Student: The target is the phosphohistidine phosphatase SixA from Gammaproteobacteria: MLIYLLRHGDAPYSGMVGERSLSAEGKNDLESVLSQHRTELSGLALVLCSPVLRARQTMTVLAETLNYQGPLLFDDALRPESSVAAVESRVGSMTEETVLLLSHQPLIGKILEYLTDRTGLGWSMTTSSLACLDVTVFSRGCAELKWLTTPEPG

The starting design is a 67-residue minibinder: QTFIKIYSDGWYELYINVEEIIGEDGKIKYRLTSRAYSVNLKRFVWSDTVTIDNPADAKAVAIDKWQ

Here is the predicted structure of the unmutated complex.
């Protein structure tokens, strides 16, 4: 099973507590990172997306960039405050060949570290970063990191 | 400087400090410094500083910027 991990694009603090929106830079970085893997991502069977605004806006960029018209589900298990255990319960028994998880730090970094058993690797998940995991089973250390693409500093 | 822990989940701990400052307009403002500690790496791995108007928002702002 291939699992793709996508962190939402840059969404700056607006000076008030509230839902943050993607910046123009965040959208451009997402387009660049997704375009680098367009051929591979054309085979996505499912997208699971956090319901948080910046993740939903990232999903819009993904759909436009890849012309994605496949299944899309919003799930609270991908909220930033969720757990690796909640994600395992959601995806651990799935039969899809490929799934993209659209989420946030700190959760997305925890998933990456857990599946690869590589302490500290989760810090590579900057905004707009995309990782590809070859997952034998959703368990500690049971995945291989195939690649990780981050946007260039800007 | 006194930092307080506002979040913990076994992987990370988030710490904040709020310092009263005088803004450019002479009004009281607050410097929010946030730091994330990795339990597994045993070191701080993230930090942020931002100016806020209301110290009661400090925890919510720090968590929001962390995520």
């Amino acid at each position: 099973m291939l699992i793709y991990l996508l962190r939402h694009g840059d969404a700056p603090y607006s000076g008030m507590v509230g839902e943050r929106s993607l910046s123009a830079e965040g959208k451009n970085d997402l387009e660049s990172v997704l375009s680098q893997h367009r051929t591979e991502l054309s085979g996505l069977a499912l997208v699971l997306c956090s319901p948080v605004l910046r993740a939903r806006q990232t999903m819009t960029v993904l759909a436009e960039t890849l012309n994605y018209q496949g299944p899309l589900l919003f799930d609270d298990a991908l909220r930033p405050e969720s757990s690796v255990a909640a994600v395992e319960s959601r995806v651990g028994s799935m039969t899809e060949e490929t799934v993209l998880l659209l989420s946030h730090q700190p959760l997305i970094g925890k998933i990456l570290e857990y599946l690869t058993d590589r302490t500290g690797l989760g810090w590579s998940m900057t905004t707009s970063s995309l990782a590809c995991l070859d997952v034998t089973v959703f368990s500690r250390g049971c995945a291989e990191l195939k690649w990780l693409t981050t946007p260039e500093p800007g | 400087q006194t930092f307080i822990k506002i979040y913990s989940d076994g992987w990370y701990e988030l710490y904040i400090n709020v310092e009263e400052i005088i803004g450019e307009d002479g009004k009281i403002k607050y410097r929010l410094t946030s730091r994330a500690y990795s339990v597994n790496l045993k070191r701080f791995v993230w930090s942020d500083t931002v100016t806020i108007d209301n110290p009661a928002d400090a925890k919510a702002v720090a968590i929001d910027k962390w995520q």

Where do they meet?

Tutor: Binder Tyr12, Val45, Trp46 and Trp66 gather around target Trp123, with Tyr12 and Trp66 also touching target Pro106. Binder Asp9 and Asp64 form salt bridges with target Lys110 and Arg20, respectively, and the binder's helix rests against target Tyr13. Every structure and outcome here is computed, and no binding has been measured.

Student: Call the best design so far the parent. How would you categorise the binder changes R43K/V61I?

Tutor: Affinity-neutral in the prediction, so the parent stays. Binder position 43, on a strand, makes no lasting target contact either way. In the helix, Ile61 meets target Tyr13 just as valine does.

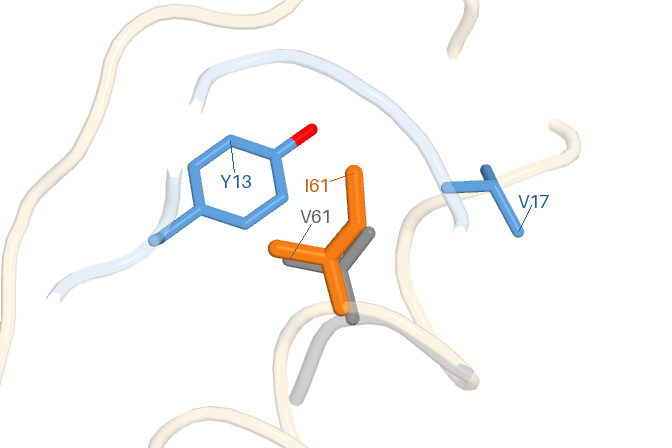
V61I near Tyr13 and Val17, with the old side chain gray, the new one orange and target residues blue. Each close-up shows one of several predicted models, with close polar atoms joined by dashes; the text follows the consensus of the predictions, so the two can differ.

Student: Does S8E/W11F/D64E help or hurt?

Tutor: It's predicted to hurt. In the parent, Ser8 has no steady contact, Trp11 lies against target Lys110, Glu113 and Tyr114, and Asp64 pairs with target Arg20. A smaller ring or longer acid might fit poorly, but the variant can't be placed reliably.

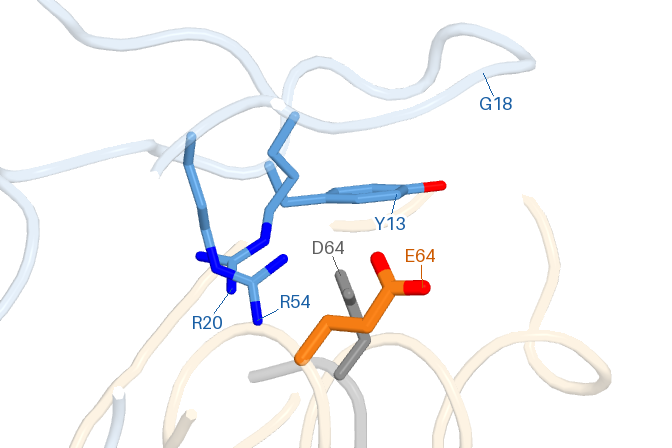
D64E beside target Arg20 and Arg54.

Student: Any binding benefit from Y12E/V45W?

Tutor: No predicted benefit, no harm, so neither is kept. Binder Glu12 retains target Pro106 and Trp123 but loses Lys110, while binder Trp45 adds a hydrogen bond to Trp123's backbone. These and other contact shifts may cancel out.

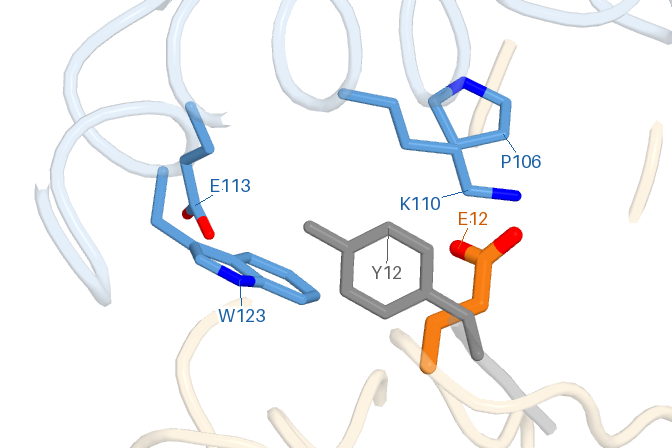
Y12E among target Pro106, Lys110 and Trp123.

Student: Which category fits I52M/A60L/Q67I?

Tutor: Affinity-reducing, as modelled, with no dependable pose. The parent's Ile52 and Ala60 lack steady contacts, whereas its Gln67 touches target Pro80 and hydrogen-bonds through its backbone to target His8. Isoleucine may suit that spot poorly, though the changes can't be separated.

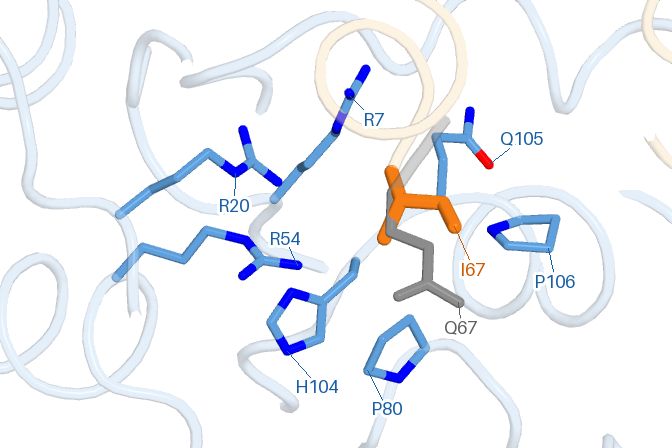
Q67I near target Arg54, Pro80 and His104.

Student: Does V45L/D64Q help or hurt?

Tutor: It hurts predicted binding, and the placement is uncertain. Neutral glutamine can't reproduce Asp64's salt bridge to target Arg20, a plausible cost, but leucine could also disturb binder position 45's fit against target Trp123.

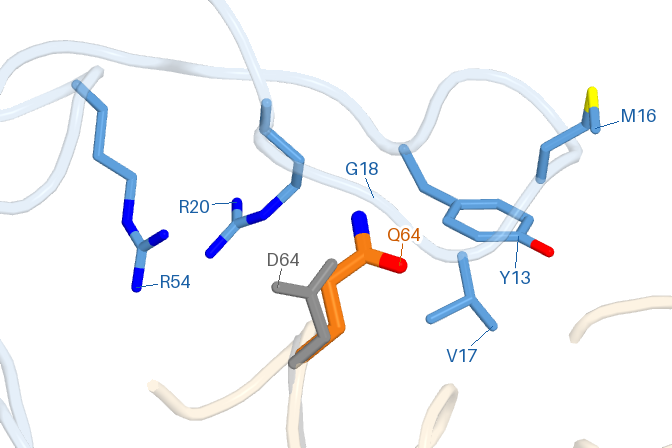
D64Q laid onto the parent's pose, near target Arg20 and Arg54.

Student: Any benefit from I52M/V61L/D64N?

Tutor: None. It's a predicted liability. Binder Met52 makes no steady contact, and Leu61 still meets target Tyr13. Binder Asn64 keeps its backbone hydrogen bond to target Arg20 but loses the packing and salt bridge. Asparagine is about aspartate's size, which suggests the charge matters.

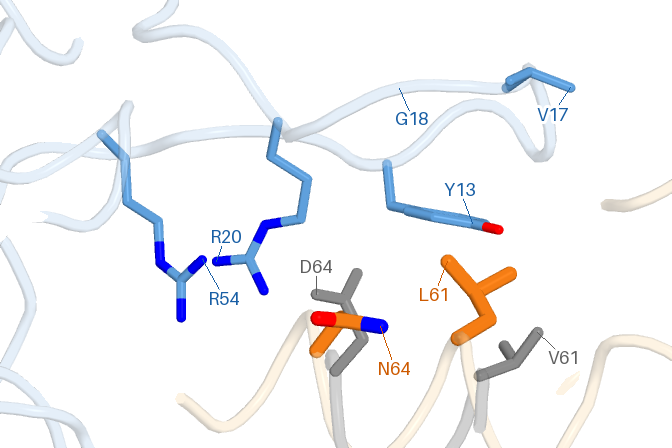
D64N and V61L with target Tyr13 and Arg20.

Student: How would you classify D9A/Q67L?

Tutor: Strongly affinity-reducing in the prediction. Alanine removes the acid that pairs with target Lys110, and leucine replaces the polar side chain beside target Pro80. Without a trustworthy pose, either or both could be responsible.

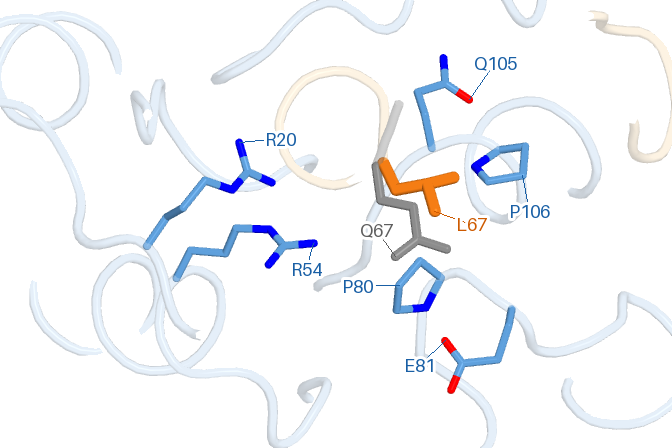
Q67L near target Arg54, Pro80 and Glu81.

Student: Is Y12L/D64K a help or a hindrance?

Tutor: A predicted hindrance. Binder Leu12 keeps target Trp123 but loses Pro106 and Lys110. Binder Lys64 retains the backbone hydrogen bond to target Arg20, yet a positive side chain can't form the salt bridge. Both losses may contribute.

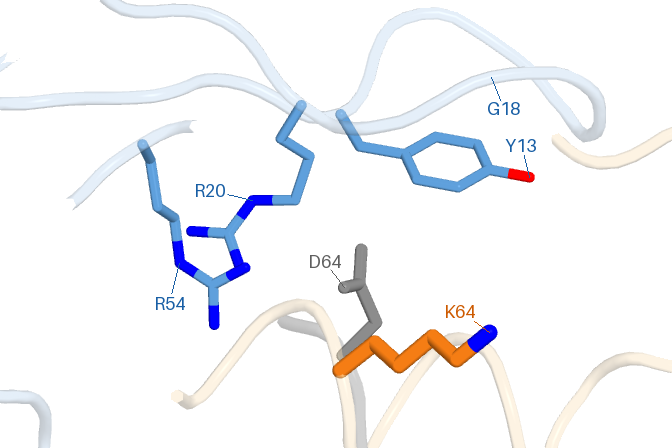
D64K beside target Arg20 and Arg54.

Student: Anything gained from D9M/Q67E?

Tutor: No, binding is expected to weaken, and the pose is unresolved. Methionine can't pair with target Lys110 as Asp9 does, and glutamate adds charge where Gln67 meets target Pro80. Again, these binder positions change together, so neither takes sole blame.

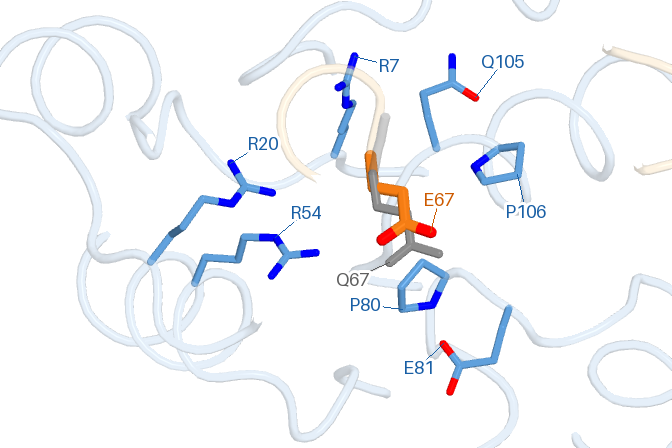
Q67E near target Arg54, Pro80 and Glu81.

Student: Where does W11E/V45S/W66M fall?

Tutor: It's computed to be affinity-reducing. Binder Glu11 keeps only target Lys110. Binder Ser45 still touches target Trp123, but Met66 loses it, and the salt bridge to target Arg20 disappears. New hydrogen bonds elsewhere apparently don't compensate.

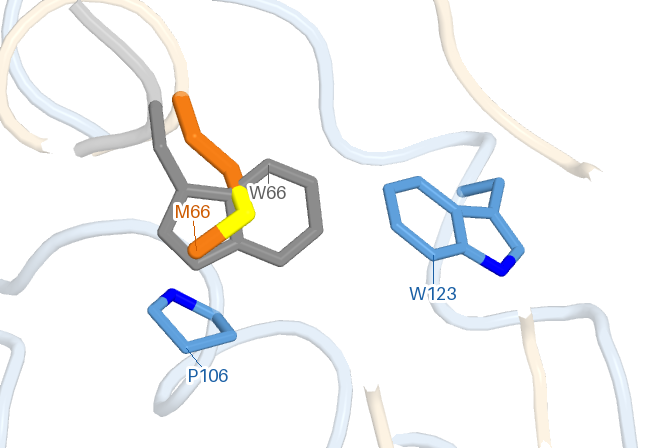
W66M with target Pro106 and Trp123.

Student: Does V61F/W66F help or hurt?

Tutor: It helps predicted binding and becomes the parent. Binder Phe61 reaches target Val17 as well as Tyr13, while binder Phe66 keeps target Pro106 and Trp123 and adds Gln105. Binder Trp11 also gains contacts, including a hydrogen bond to target Glu113. Broader packing may explain the gain, but neither change is isolated.

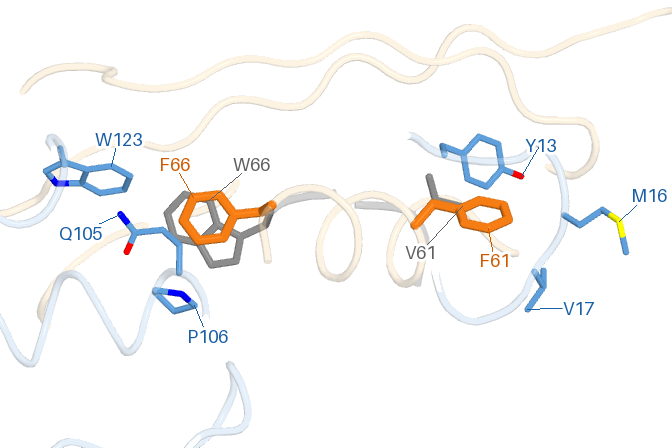
W66F and V61F with target Tyr13, Val17, Pro106 and Trp123.

Student: Any binding benefit from F61V/K65Q?

Tutor: Yes, a predicted benefit, and this becomes the parent. Restoring Val61 gives up target Val17, so that ring looks dispensable. Binder Lys65 sits near the likewise positive target Arg20, whereas neutral Gln65 rests against target Tyr13, plausibly relieving repulsion. Binder Tyr12 also gains a hydrogen bond to target Trp123, though binder Trp11 loses its recent gains.

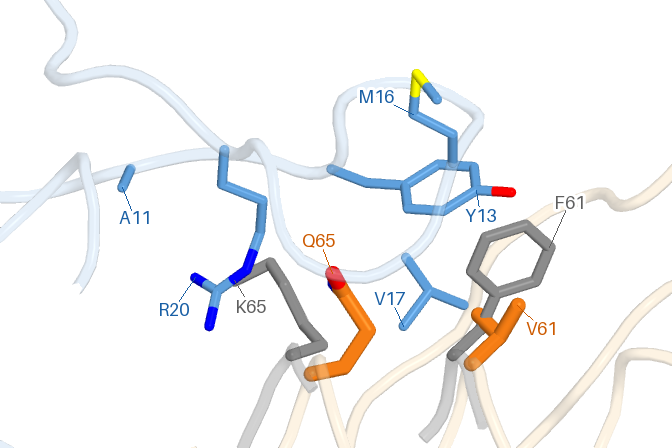
F61V and K65Q with target Tyr13, Val17 and Arg20.

Student: How would you categorise W11N/V50I?

Tutor: Affinity-reducing, by prediction. Binder position 50 touches target Tyr13 either way, but binder Asn11 reaches only target Lys110, where tryptophan also covers Glu113. Losing that broad ring is the likelier cause.

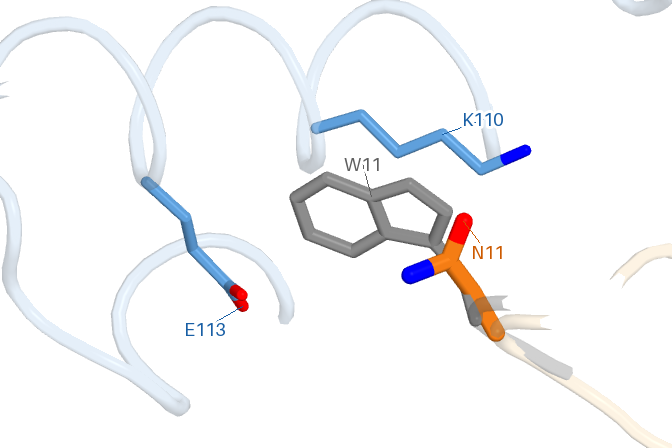
W11N beside target Lys110 and Glu113.

Student: Does S38D/N40K/S47N help or hurt?

Tutor: It's predicted to help, and all three carry forward. Binder Lys40 lies against target Thr119, which asparagine only grazes, while binder position 47 still has no steady contact. Yet Lys40 sits near target Arg140, and binder Asp38, replacing an unengaged serine, approaches target Glu113. Both pairings put like charges together, so the contacts don't readily explain the gain.

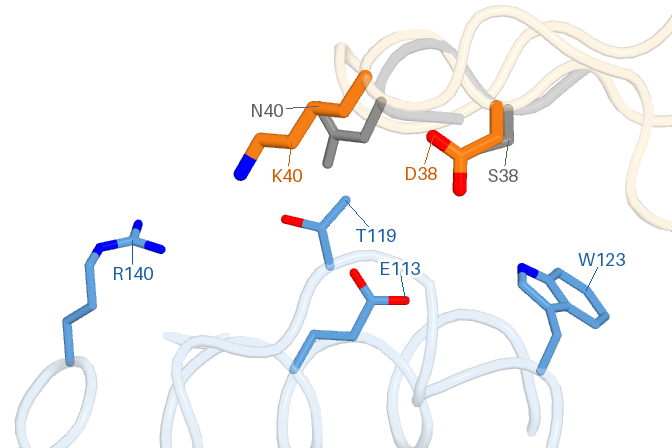
N40K and S38D with target Glu113, Thr119 and Arg140.

Student: Any benefit from L41R/I52L?

Tutor: Neither benefit nor harm is predicted, so the parent stays. Binder Arg41 touches target Thr119 and Gly120 as leucine does, perhaps using its hydrocarbon stem. Binder Leu52 preserves the contact that Ile52 now makes with target Tyr13.

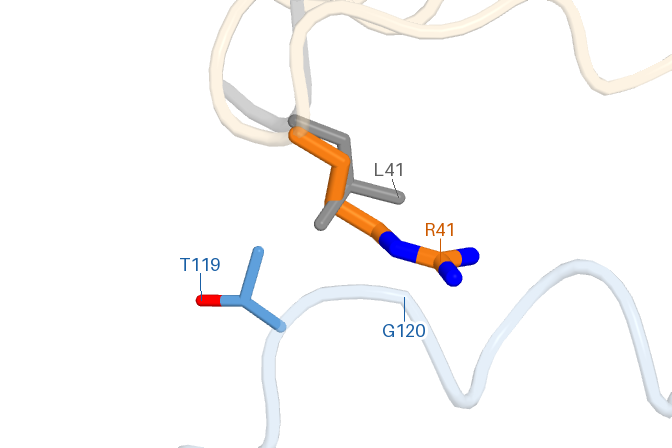
L41R beside target Thr119 and Gly120.

Student: Which category fits W11D/V45W?

Tutor: Affinity-reducing, as modelled. Binder Asp11 gains a salt bridge to target Lys110 but loses Glu113. Binder Trp45 still meets target Trp123, though binder Tyr12's hydrogen bond to it disappears. V45W appears earlier in a neutral variant, so suspicion falls on losing Trp11, without proof.

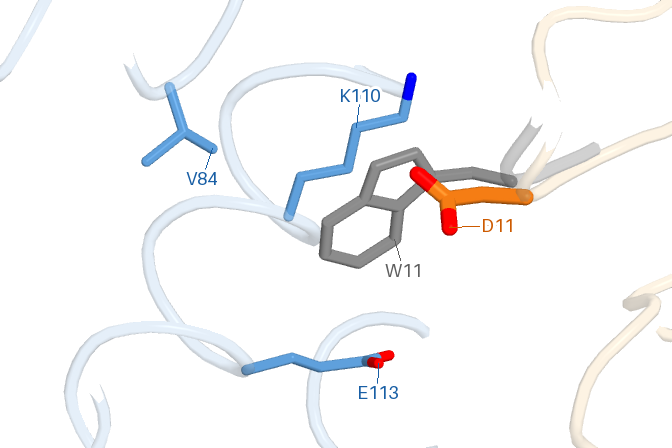
W11D with target Val84, Lys110 and Glu113.

Student: Which design is best overall?

Tutor: The one carrying S38D/N40K/S47N/K65Q/W66F. Its interface is confidently modelled, and it's predicted to bind far better than the start: QTFIKIYSDGWYELYINVEEIIGEDGKIKYRLTSRAYDVKLKRFVWNDTVTIDNPADAKAVAIDQFQ

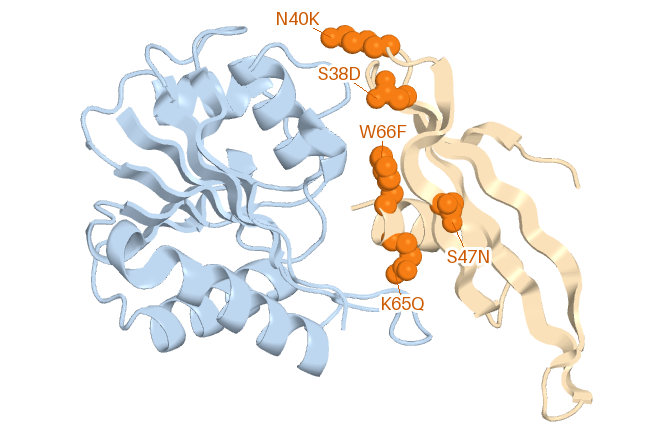
The final complex, with the target pale blue, the binder pale orange and side chains that differ from the start as orange spheres.

Student: So what does this target want from a binder?

Tutor: The predictions favor acids at binder positions 9 and 64, facing target Lys110 and Arg20. Every variant replacing either aspartate fares worse, even with glutamate at 64, though each also carries other changes.

They also favor aromatic packing: binder Trp11 across target Lys110 and Glu113, and binder Tyr12 and Phe66 against target Pro106 and Trp123, supported by binder Val45 and Trp46. Around target Tyr13, the binder's modest hydrophobic residues Val50, Ile52 and Val61 suffice, alongside neutral Gln65. Binder Gln67 is worth keeping beside target Pro80, while binder position 41 appears to accept leucine or arginine. Binder Asp38, Lys40 and Asn47 are favored as a group, for unclear reasons.

On these predictions, avoid removing either salt bridge, placing positive charge near target Arg20, or trading binder Trp11 for a small polar residue, even one that offers a new salt bridge.